Biochemist: Which surface does this 69-residue minibinder cover on its target, a MarR family DNA-binding transcriptional regulator from Kaistia soli?

The target sequence is: MPPHNDDAMNAHDPLIGALLRAPAHAIHRRVIGELNAAGFKELRLPHVPVLQFPGPDGVRPAVLAERTGMSKQAINQLLRSLETTGYITRSDVEGDGSARVIRFTKRGHAAFRRIVEIQREIERDWRAELGAADFATLKSLLLRAWGNPRLS

The starting binder is: MEETIVEKLIKAIRDKDEKLYRKAYKEMVENPEEFREELIERVKKGKDLDPDSGYAENLFAQYMFLNSP

Predicted structure:
């Protein structure tokens, strides 16, 4: 029996999707706030999905649109903003004259390194609040789930 | 002692060794489940508190985000 007296009004008790989404959103707000305080003042919440580290070969905008579920127009708007403010560049792919990939600039890499540092601080706070063993279990389970085709 | 894929990547980042970085990154791409299991073992042993471990974790997460089915 649910403990709340308005159970019908709370028929949307959080399921796994909401349980994951709410903490992730809070983490992203903290990351952006701390990036802004560290001098990366142009970054906003909508940039989070496109601040992916593309690896040494870069990433195509079409792949970002597909993986984020954003429209091509929305992705291009965010990418133009990041390019204008100096976080990314576009470069041609050898052998495909019309294809371009997104790469981080030096400032983009610096922002990414700061993101990693901020997230480690968040993990430290979570470990302190949840307990070291419980946090390690949570993170291990998430690592098993991440990009796992048996769970997607 | 033979270095694991995660250890190679961390070493390449620390040493700013681009050739080793690209090699270790390619090994991760070719062996993603081995890399995942190593990350999990590092978490269980508290080795993920190493400052450079966060880099390897983030690179894996971003690779899987961009390239998983």
């Amino acid at each position: 029996m649910p403990p709340h007296n308005d159970d019908a009004m709370n028929a949307h008790d959080p399921l796994i999707g909401a349980l994951l989404r709410a903490p992730a959103h809070a983490i992203h707000r903290r990351v952006i706030g701390e990036l802004n305080a560290a001098g990366f003042k142009e970054l906003r919440l909508p940039h989070v999905p496109v601040l992916q580290f593309p690896g040494p070969d870069g990433v195509r905008p079409a792949v970002l649109a597909e993986r984020t579920g954003m429209s091509k127009q929305a992705i291009n708007q965010l990418l133009r903003s990041l390019e204008t403010t100096g976080y990314i560049t576009r470069s041609d792919v050898e052998g495909d004259g019309s294809a371009r990939v997104i790469r981080f600039t030096k400032r983009g890499h610096a922002a990414f390194r700061r993101i990693v540092e901020i997230q480690r601080e968040i993990e430290r706070d979570w470990r302190a609040e949840l307990g070291a063993a419980d946090f390690a279990t949570l993170k291990s389970l998430l690592l098993r789930a991440w990009g796992n085709p048996r769970l997607s | 002692m033979e270095e694991t894929i995660v250890e190679k990547l961390i070493k390449a980042i620390r040493d700013k060794d681009e050739k080793l970085y690209r090699k270790a990154y390619k090994e991760m791409v070719e062996n993603p489940e081995e890399f995942r299991e190593e990350l999990i073992e590092r978490v269980k042993k508290g080795k993920d508190l190493d400052p450079d471990s966060g880099y390897a974790e983030n690179l894996f997460a971003q690779y899987m985000f961009l390239n998983s089915p």

Structural biologist: It spans the target's Q52–T68 stretch, the helix carrying F112 and R120, and the C-terminal region around L143 and W146, mainly using its own helices 3 and 4. All structures and outcomes here are computed, without experimental confirmation.

Biochemist: Binder Y25 rests on target G55 and P56, K44 sits near target R144, and L66 contacts target V59 and R67. Do the mutations Y25→M, K44→R and L66→M improve predicted binding, or are they a liability?

Structural biologist: They're a major predicted liability. M25 finds no stable partner, M66 only grazes target R67, and R44 still faces a like charge. Lost packing probably contributes, though the three effects can't be separated.

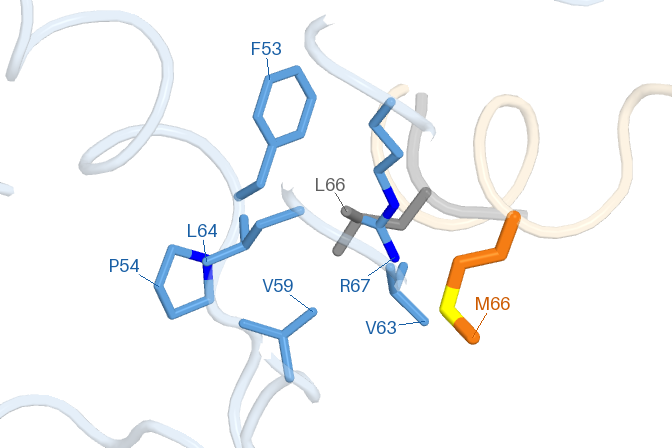
L66→M near target V59, V63 and R67, with the old side chain gray, the new one orange and target residues blue. Here and below, any dashes link polar atoms that lie close in one sampled model; the discussion ignores those that don't recur across predictions.

Biochemist: Binder L49, in a loop, brushes target R120, and N58, in helix 4, lies against target F112. What happens to binding with L49→Q and N58→M?

Structural biologist: It's predicted to improve, and this variant becomes the parent sequence. Q49 reaches target R127, while M58 covers both F112 and V116. Methionine plausibly suits that nonpolar patch better than a short amide, but either mutation could be responsible.

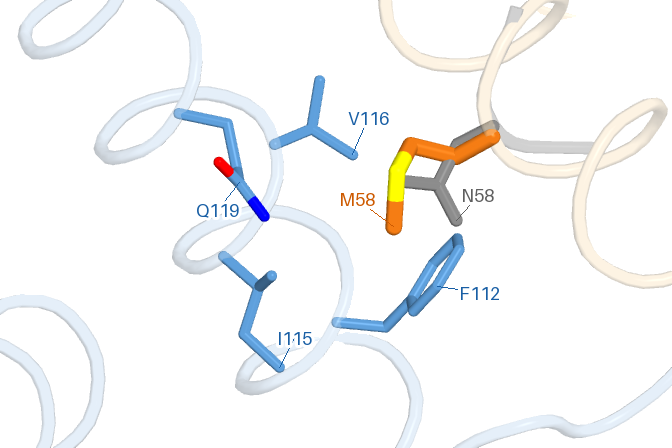
N58→M beside target F112, I115, V116 and Q119.

Biochemist: Binder K44 now touches target S140, close to R144, and L66 rests on target V59. Would one expect the variant with K44→R and L66→E to bind less well than the parent sequence?

Structural biologist: Yes, predicted binding is weaker, so the parent stays. R44 gives up S140 while keeping the like-charge pairing, and E66 moves to target V63. Placing a carboxylate against valine may be part of the cost.

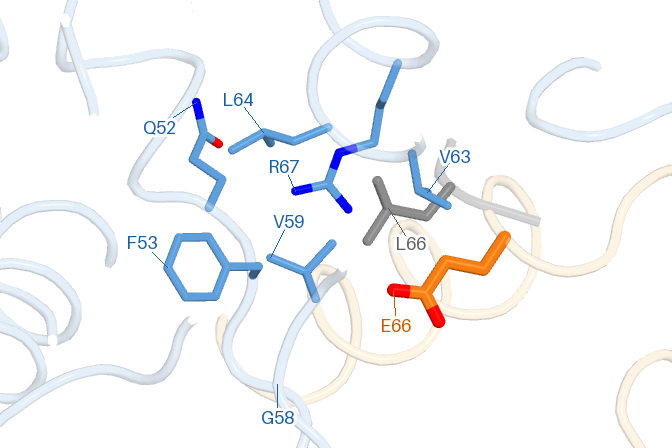
L66→E near target V59, V63 and R67.

Biochemist: Binder G54, in helix 4, hardly reaches target V116 and R120. Should I expect G54→I to boost binding?

Structural biologist: Yes, a boost is predicted, and we carry it forward. I54 packs against both residues, and binder Y55 and M58 gain contacts on the same target helix. Filling the space beside glycine apparently outweighs the hydrogen bonds and salt bridge that the binder loses with R120.

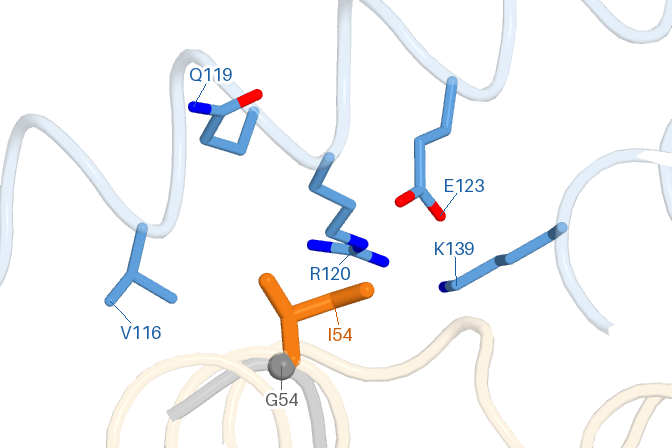
G54→I facing target V116 and R120.

Biochemist: Binder R36, in helix 3, hydrogen-bonds to the target backbone at L143, R144 and W146. I54 sits on V116 and R120, and A61 contacts target W146. Would R36→L, I54→F and A61→V tighten or loosen the grip?

Structural biologist: Loosen it, the prediction says. L36 touches target L143 and G147, but its side chain can't hydrogen-bond. F54 leaves V116 for Q119, R120 and E123, and V61 loses the backbone bond to W146. Any of these losses could matter.

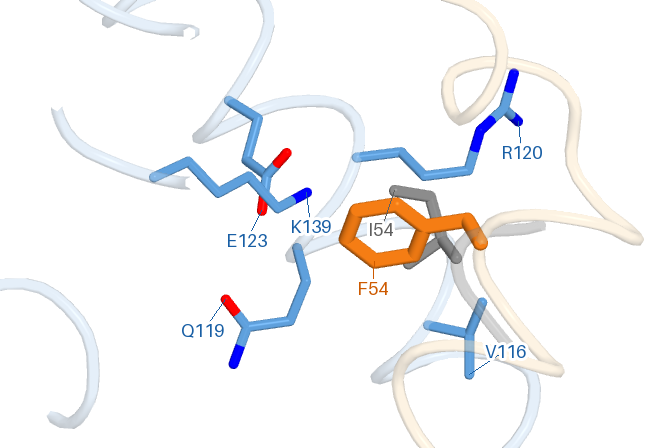
I54→F among target V116, Q119, R120 and E123.

Biochemist: Binder E37 forms a salt bridge with target R144, K44 touches S140, and E57 pairs with target K139 near E123. Do E37→F, K44→P and E57→D help modelled binding, or are they a liability?

Structural biologist: A serious liability in the prediction. The binder shifts, F37 and P44 have no lasting contacts, and D57 pairs with target R120 instead. Losing the R144 salt bridge and putting proline into helix 3 are both plausible causes.

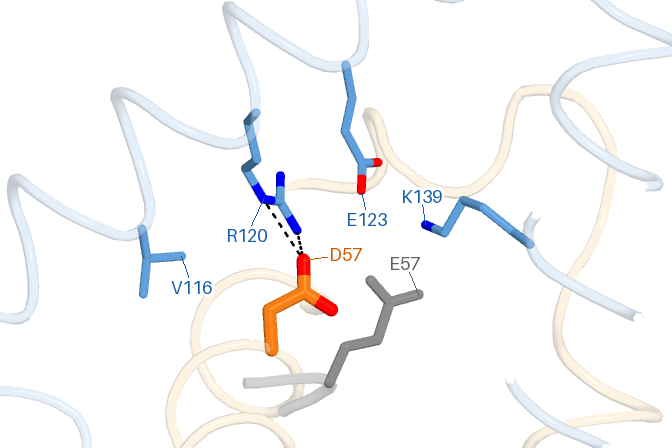
E57→D with target V116, R120, E123 and K139.

Biochemist: Binder I40, also in helix 3, lies against target L143 and R144. What happens to binding if we go with I40→G?

Structural biologist: Predicted binding gets far weaker, and no reliable placement of the binder emerges. This mutation stands alone, so I40 looks central. Glycine removes its hydrophobic contact and may also destabilize the helix.

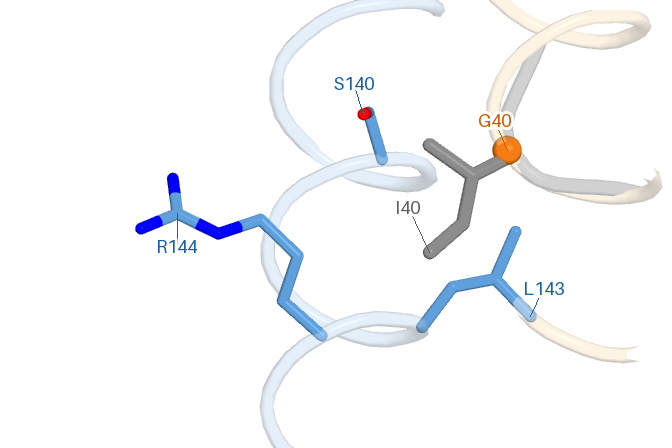
I40→G next to target S140, L143 and R144.

Biochemist: Binder S68, near the C-terminus, touches target G147 and makes a backbone hydrogen bond to target R67. Would one expect the S68→Y variant to bind less well than the parent sequence?

Structural biologist: No, comparable binding is predicted, and we keep serine for now. Y68 still touches G147, and although the R67 bond goes, binder P69 gains one to target S152. The exchange seems roughly even.

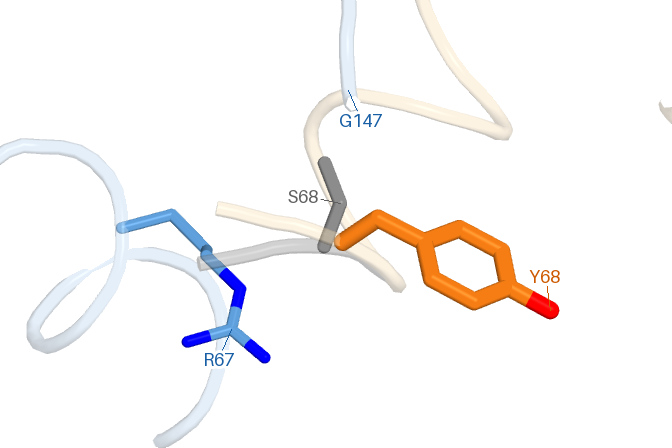
S68→Y between target R67 and G147.

Biochemist: Binder R36 bonds to the target backbone around L143, and F65 rests on target R67 and T68. Should I expect a boost from R36→Y with F65→H?

Structural biologist: No, expect a steep decline. The predicted arrangement is too uncertain to read contacts from. Tyrosine probably can't reproduce arginine's several hydrogen bonds, and histidine offers a smaller, more polar ring than phenylalanine.

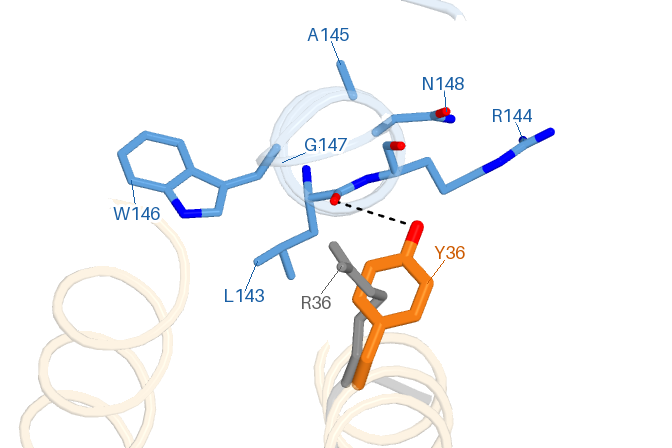
R36→Y alongside the target segment L143–N148.

Biochemist: Binder R22, in helix 2, leans on target P56, R36 has its backbone partners, and E57 pairs with K139. Would R22→G, R36→N and E57→D tighten or loosen the hold?

Structural biologist: Loosen it greatly, as modelled. The binder moves, G22 and N36 lack consistent contacts, and D57 again turns to target R120. Asparagine may be too short to reach arginine's partners, though the other mutations cloud that inference.

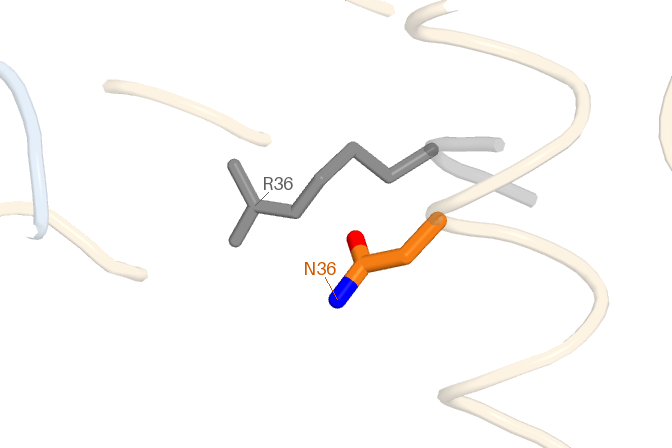
R36→N with the parent binder overlaid on the variant's pose and no target residue near enough to draw.

Biochemist: Take R36→F, F65→I and S68→L, where the parent residues meet the target's L143–W146 backbone, R67 and T68, and R67 and G147, respectively. Is that an improvement or a liability?

Structural biologist: A large predicted liability. F36 lies against target L143, R144 and G147 without hydrogen bonds, I65 only skims R67 and W146, and L68 keeps just the backbone bond to R67. Nonpolar bulk at 36 seemingly can't replace polar bonding, but the packing lost at 65 may count too.

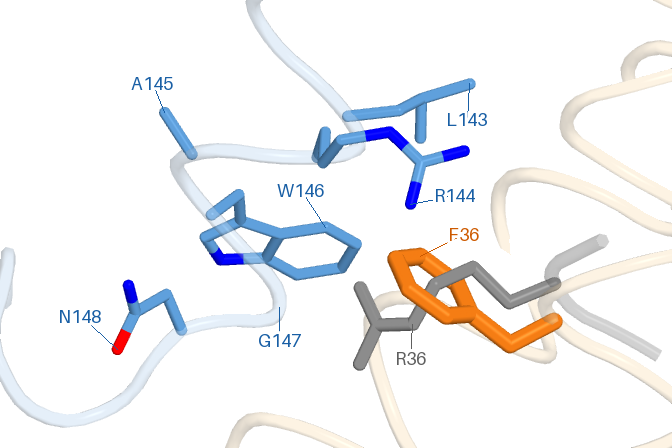
R36→F beside the target segment L143–N148.

Biochemist: Binder Q62, in helix 4, hydrogen-bonds to the backbone of target Q52 and nestles against Q52, F53 and P54. What happens to binding with Q62→M alone?

Structural biologist: It's predicted to weaken sharply. M62 retains only F53, the binder shifts, and even the distant bridge from binder E37 to target R144 breaks. Methionine is similar in size but has no amide, so that hydrogen bond probably helps position the whole binder.

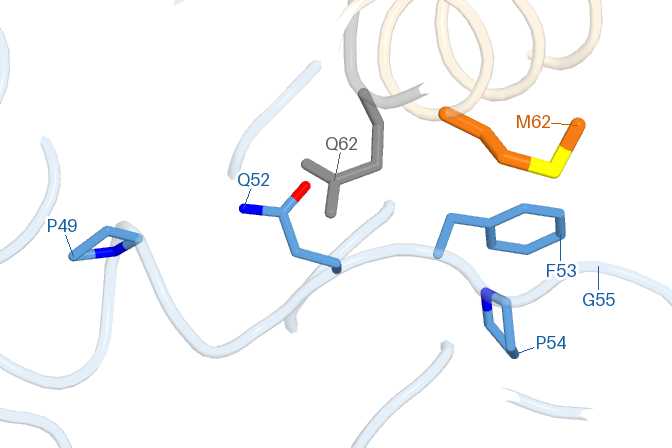
Q62→M against the target loop containing Q52, F53 and P54.

Biochemist: Binder I40 covers target L143 and R144, K44 touches S140, and E57 pairs with K139. Would one expect the variant with I40→H, K44→R and E57→T to bind less well than the parent sequence?

Structural biologist: Yes, predicted binding is much weaker. H40 does contact target S140, L143 and R144, but R44 disengages, T57 scarcely reaches W146, and the salt bridges to K139 and R144 both disappear. A polar ring may also be a poor substitute for isoleucine against leucine.

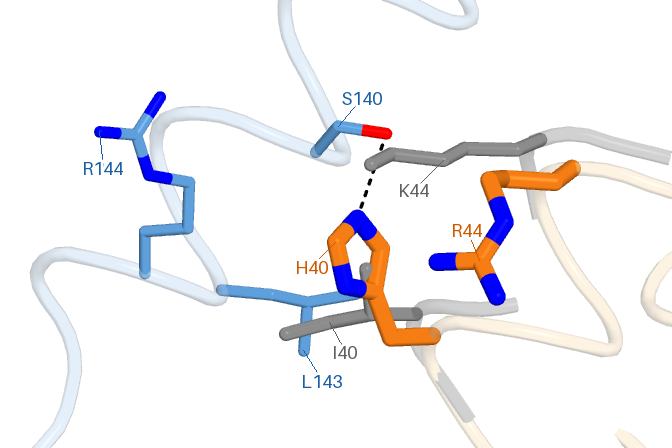
I40→H and K44→R near target S140, L143 and R144.

Biochemist: Besides its three backbone partners, binder R36 lies against target L143. Should I expect R36→A, by itself, to boost binding?

Structural biologist: No, expect a decline. A36 holds no persistent contact, and binder S68 comes off target G147. This isolates a contribution from arginine, probably through donating hydrogen bonds to the carbonyls where the target helix ends.

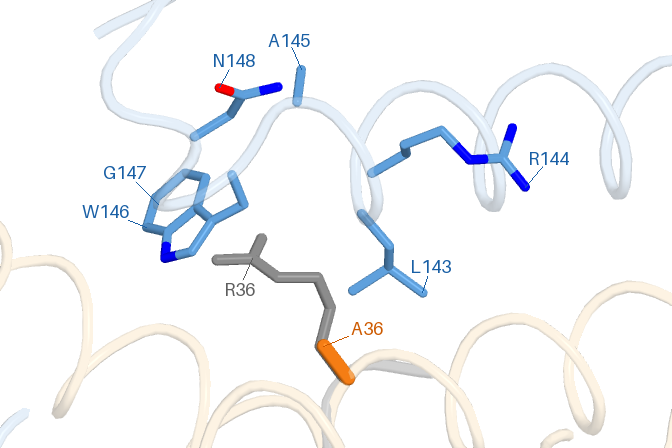
R36→A opposite the target segment L143–N148.

Biochemist: Binder D50, in a loop, just brushes target R120, while I54 sits on V116 and R120. Would D50→W with I54→R tighten or loosen the grip?

Structural biologist: The prediction is a far looser grip. W50 finds no settled partner, and R54 only grazes target V116 and E117. Arginine plausibly sacrifices nonpolar packing while bringing positive charge toward R120, although the tryptophan may share the blame.

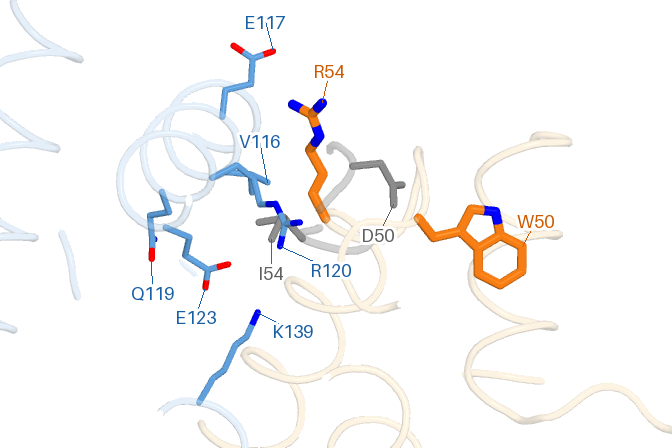
I54→R and D50→W near target V116, E117 and R120.

Biochemist: Binder R36 and I40 both engage target L143 and R144, and Q49 touches R127 and makes a backbone bond to R120. Do R36→Y, I40→M and Q49→K improve computed binding, or are they a liability?

Structural biologist: They're predicted to be a severe liability, with no dependable binding arrangement. Contacts therefore can't explain it, though two residues that mattered individually are replaced, and lysine might be repelled by the target's arginines.

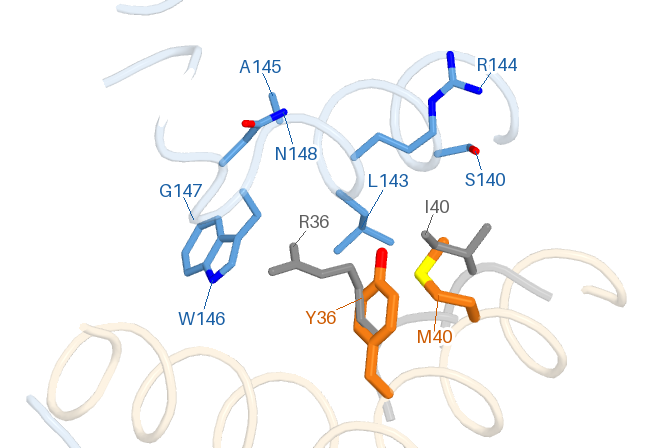
R36→Y and I40→M near target S140, L143, R144 and W146.

Biochemist: In binder helix 4, L59 rests on target P54, and A61 sits against W146 with a backbone hydrogen bond. What happens to binding with L59→E and A61→P?

Structural biologist: Modelled binding gets much weaker. The binder shifts, leaving both new residues in only glancing contact with target F53, and E59 with F112 too. Proline probably distorts the helix, while glutamate puts charge on a nonpolar surface.

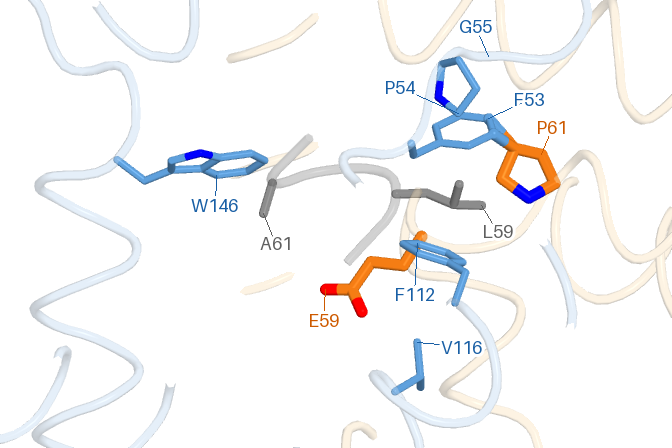
L59→E and A61→P among target F53, P54, F112 and W146.

Biochemist: Binder P51, early in helix 4, contacts target E117 and R120. N67 brushes target R67, and S68 meets R67 and G147. Would one expect the variant with P51→D, N67→Y and S68→G to bind less well than the parent sequence?

Structural biologist: No, better binding is predicted, and all three are kept. D51 touches target V116 and forms a salt bridge with R120, despite nearby E117. Y67 packs against V63, and G68 retains the R67 backbone bond while binder P69 settles on target G147 and P149. Charge pairing and added packing could both contribute.

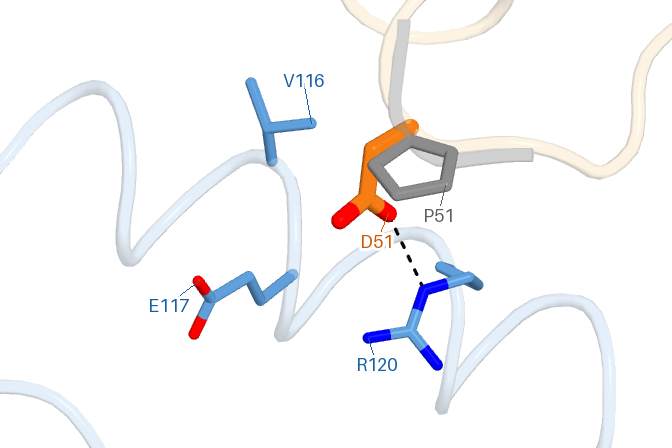
P51→D beside target V116, E117 and R120.

Biochemist: Which design is best overall?

Structural biologist: That one, which combines L49→Q, P51→D, G54→I, N58→M, N67→Y and S68→G. Its interface is confidently modelled, and its predicted binding is far better than the starting binder's.

Its sequence is: MEETIVEKLIKAIRDKDEKLYRKAYKEMVENPEEFREELIERVKKGKDQDDDSIYAEMLFAQYMFLYGP

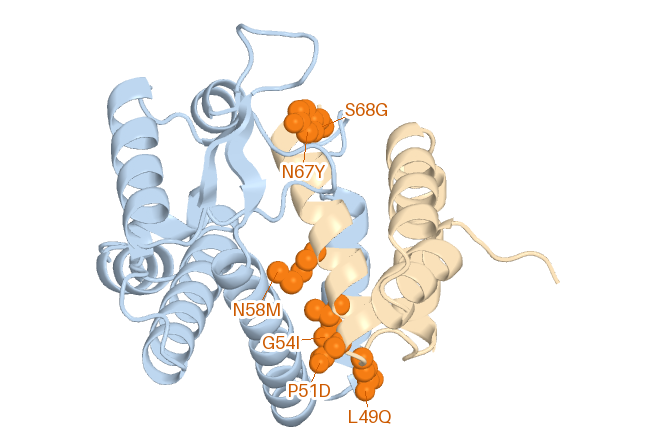
The final complex, with the target pale blue, the binder pale orange and side chains that differ from the start as orange spheres.

Biochemist: So what does this target want from a binder?

Structural biologist: The predictions favor arginine at binder position 36 and glutamine at 62 to hydrogen-bond with the target backbone, isoleucine at 40 against target L143, and isoleucine at 54 against V116 and R120. Single mutations support those four choices.

Evidence from combined mutations is less certain. It favors methionine at binder position 58 over target F112 and V116, and acidic residues at 37, 51 and 57 facing target R144, R120 and K139. Aromatic or aliphatic side chains at 25 and 65–67 cover the target's P56–T68 stretch, while position 68 tolerates varied sizes.

The predictions argue against stripping the side chain from position 40 or trading the hydrogen bonds at 36 and 62 for nonpolar contact. More tentatively, they disfavor charges on nonpolar patches, positive charge near target R120, and new prolines within the contacting helices.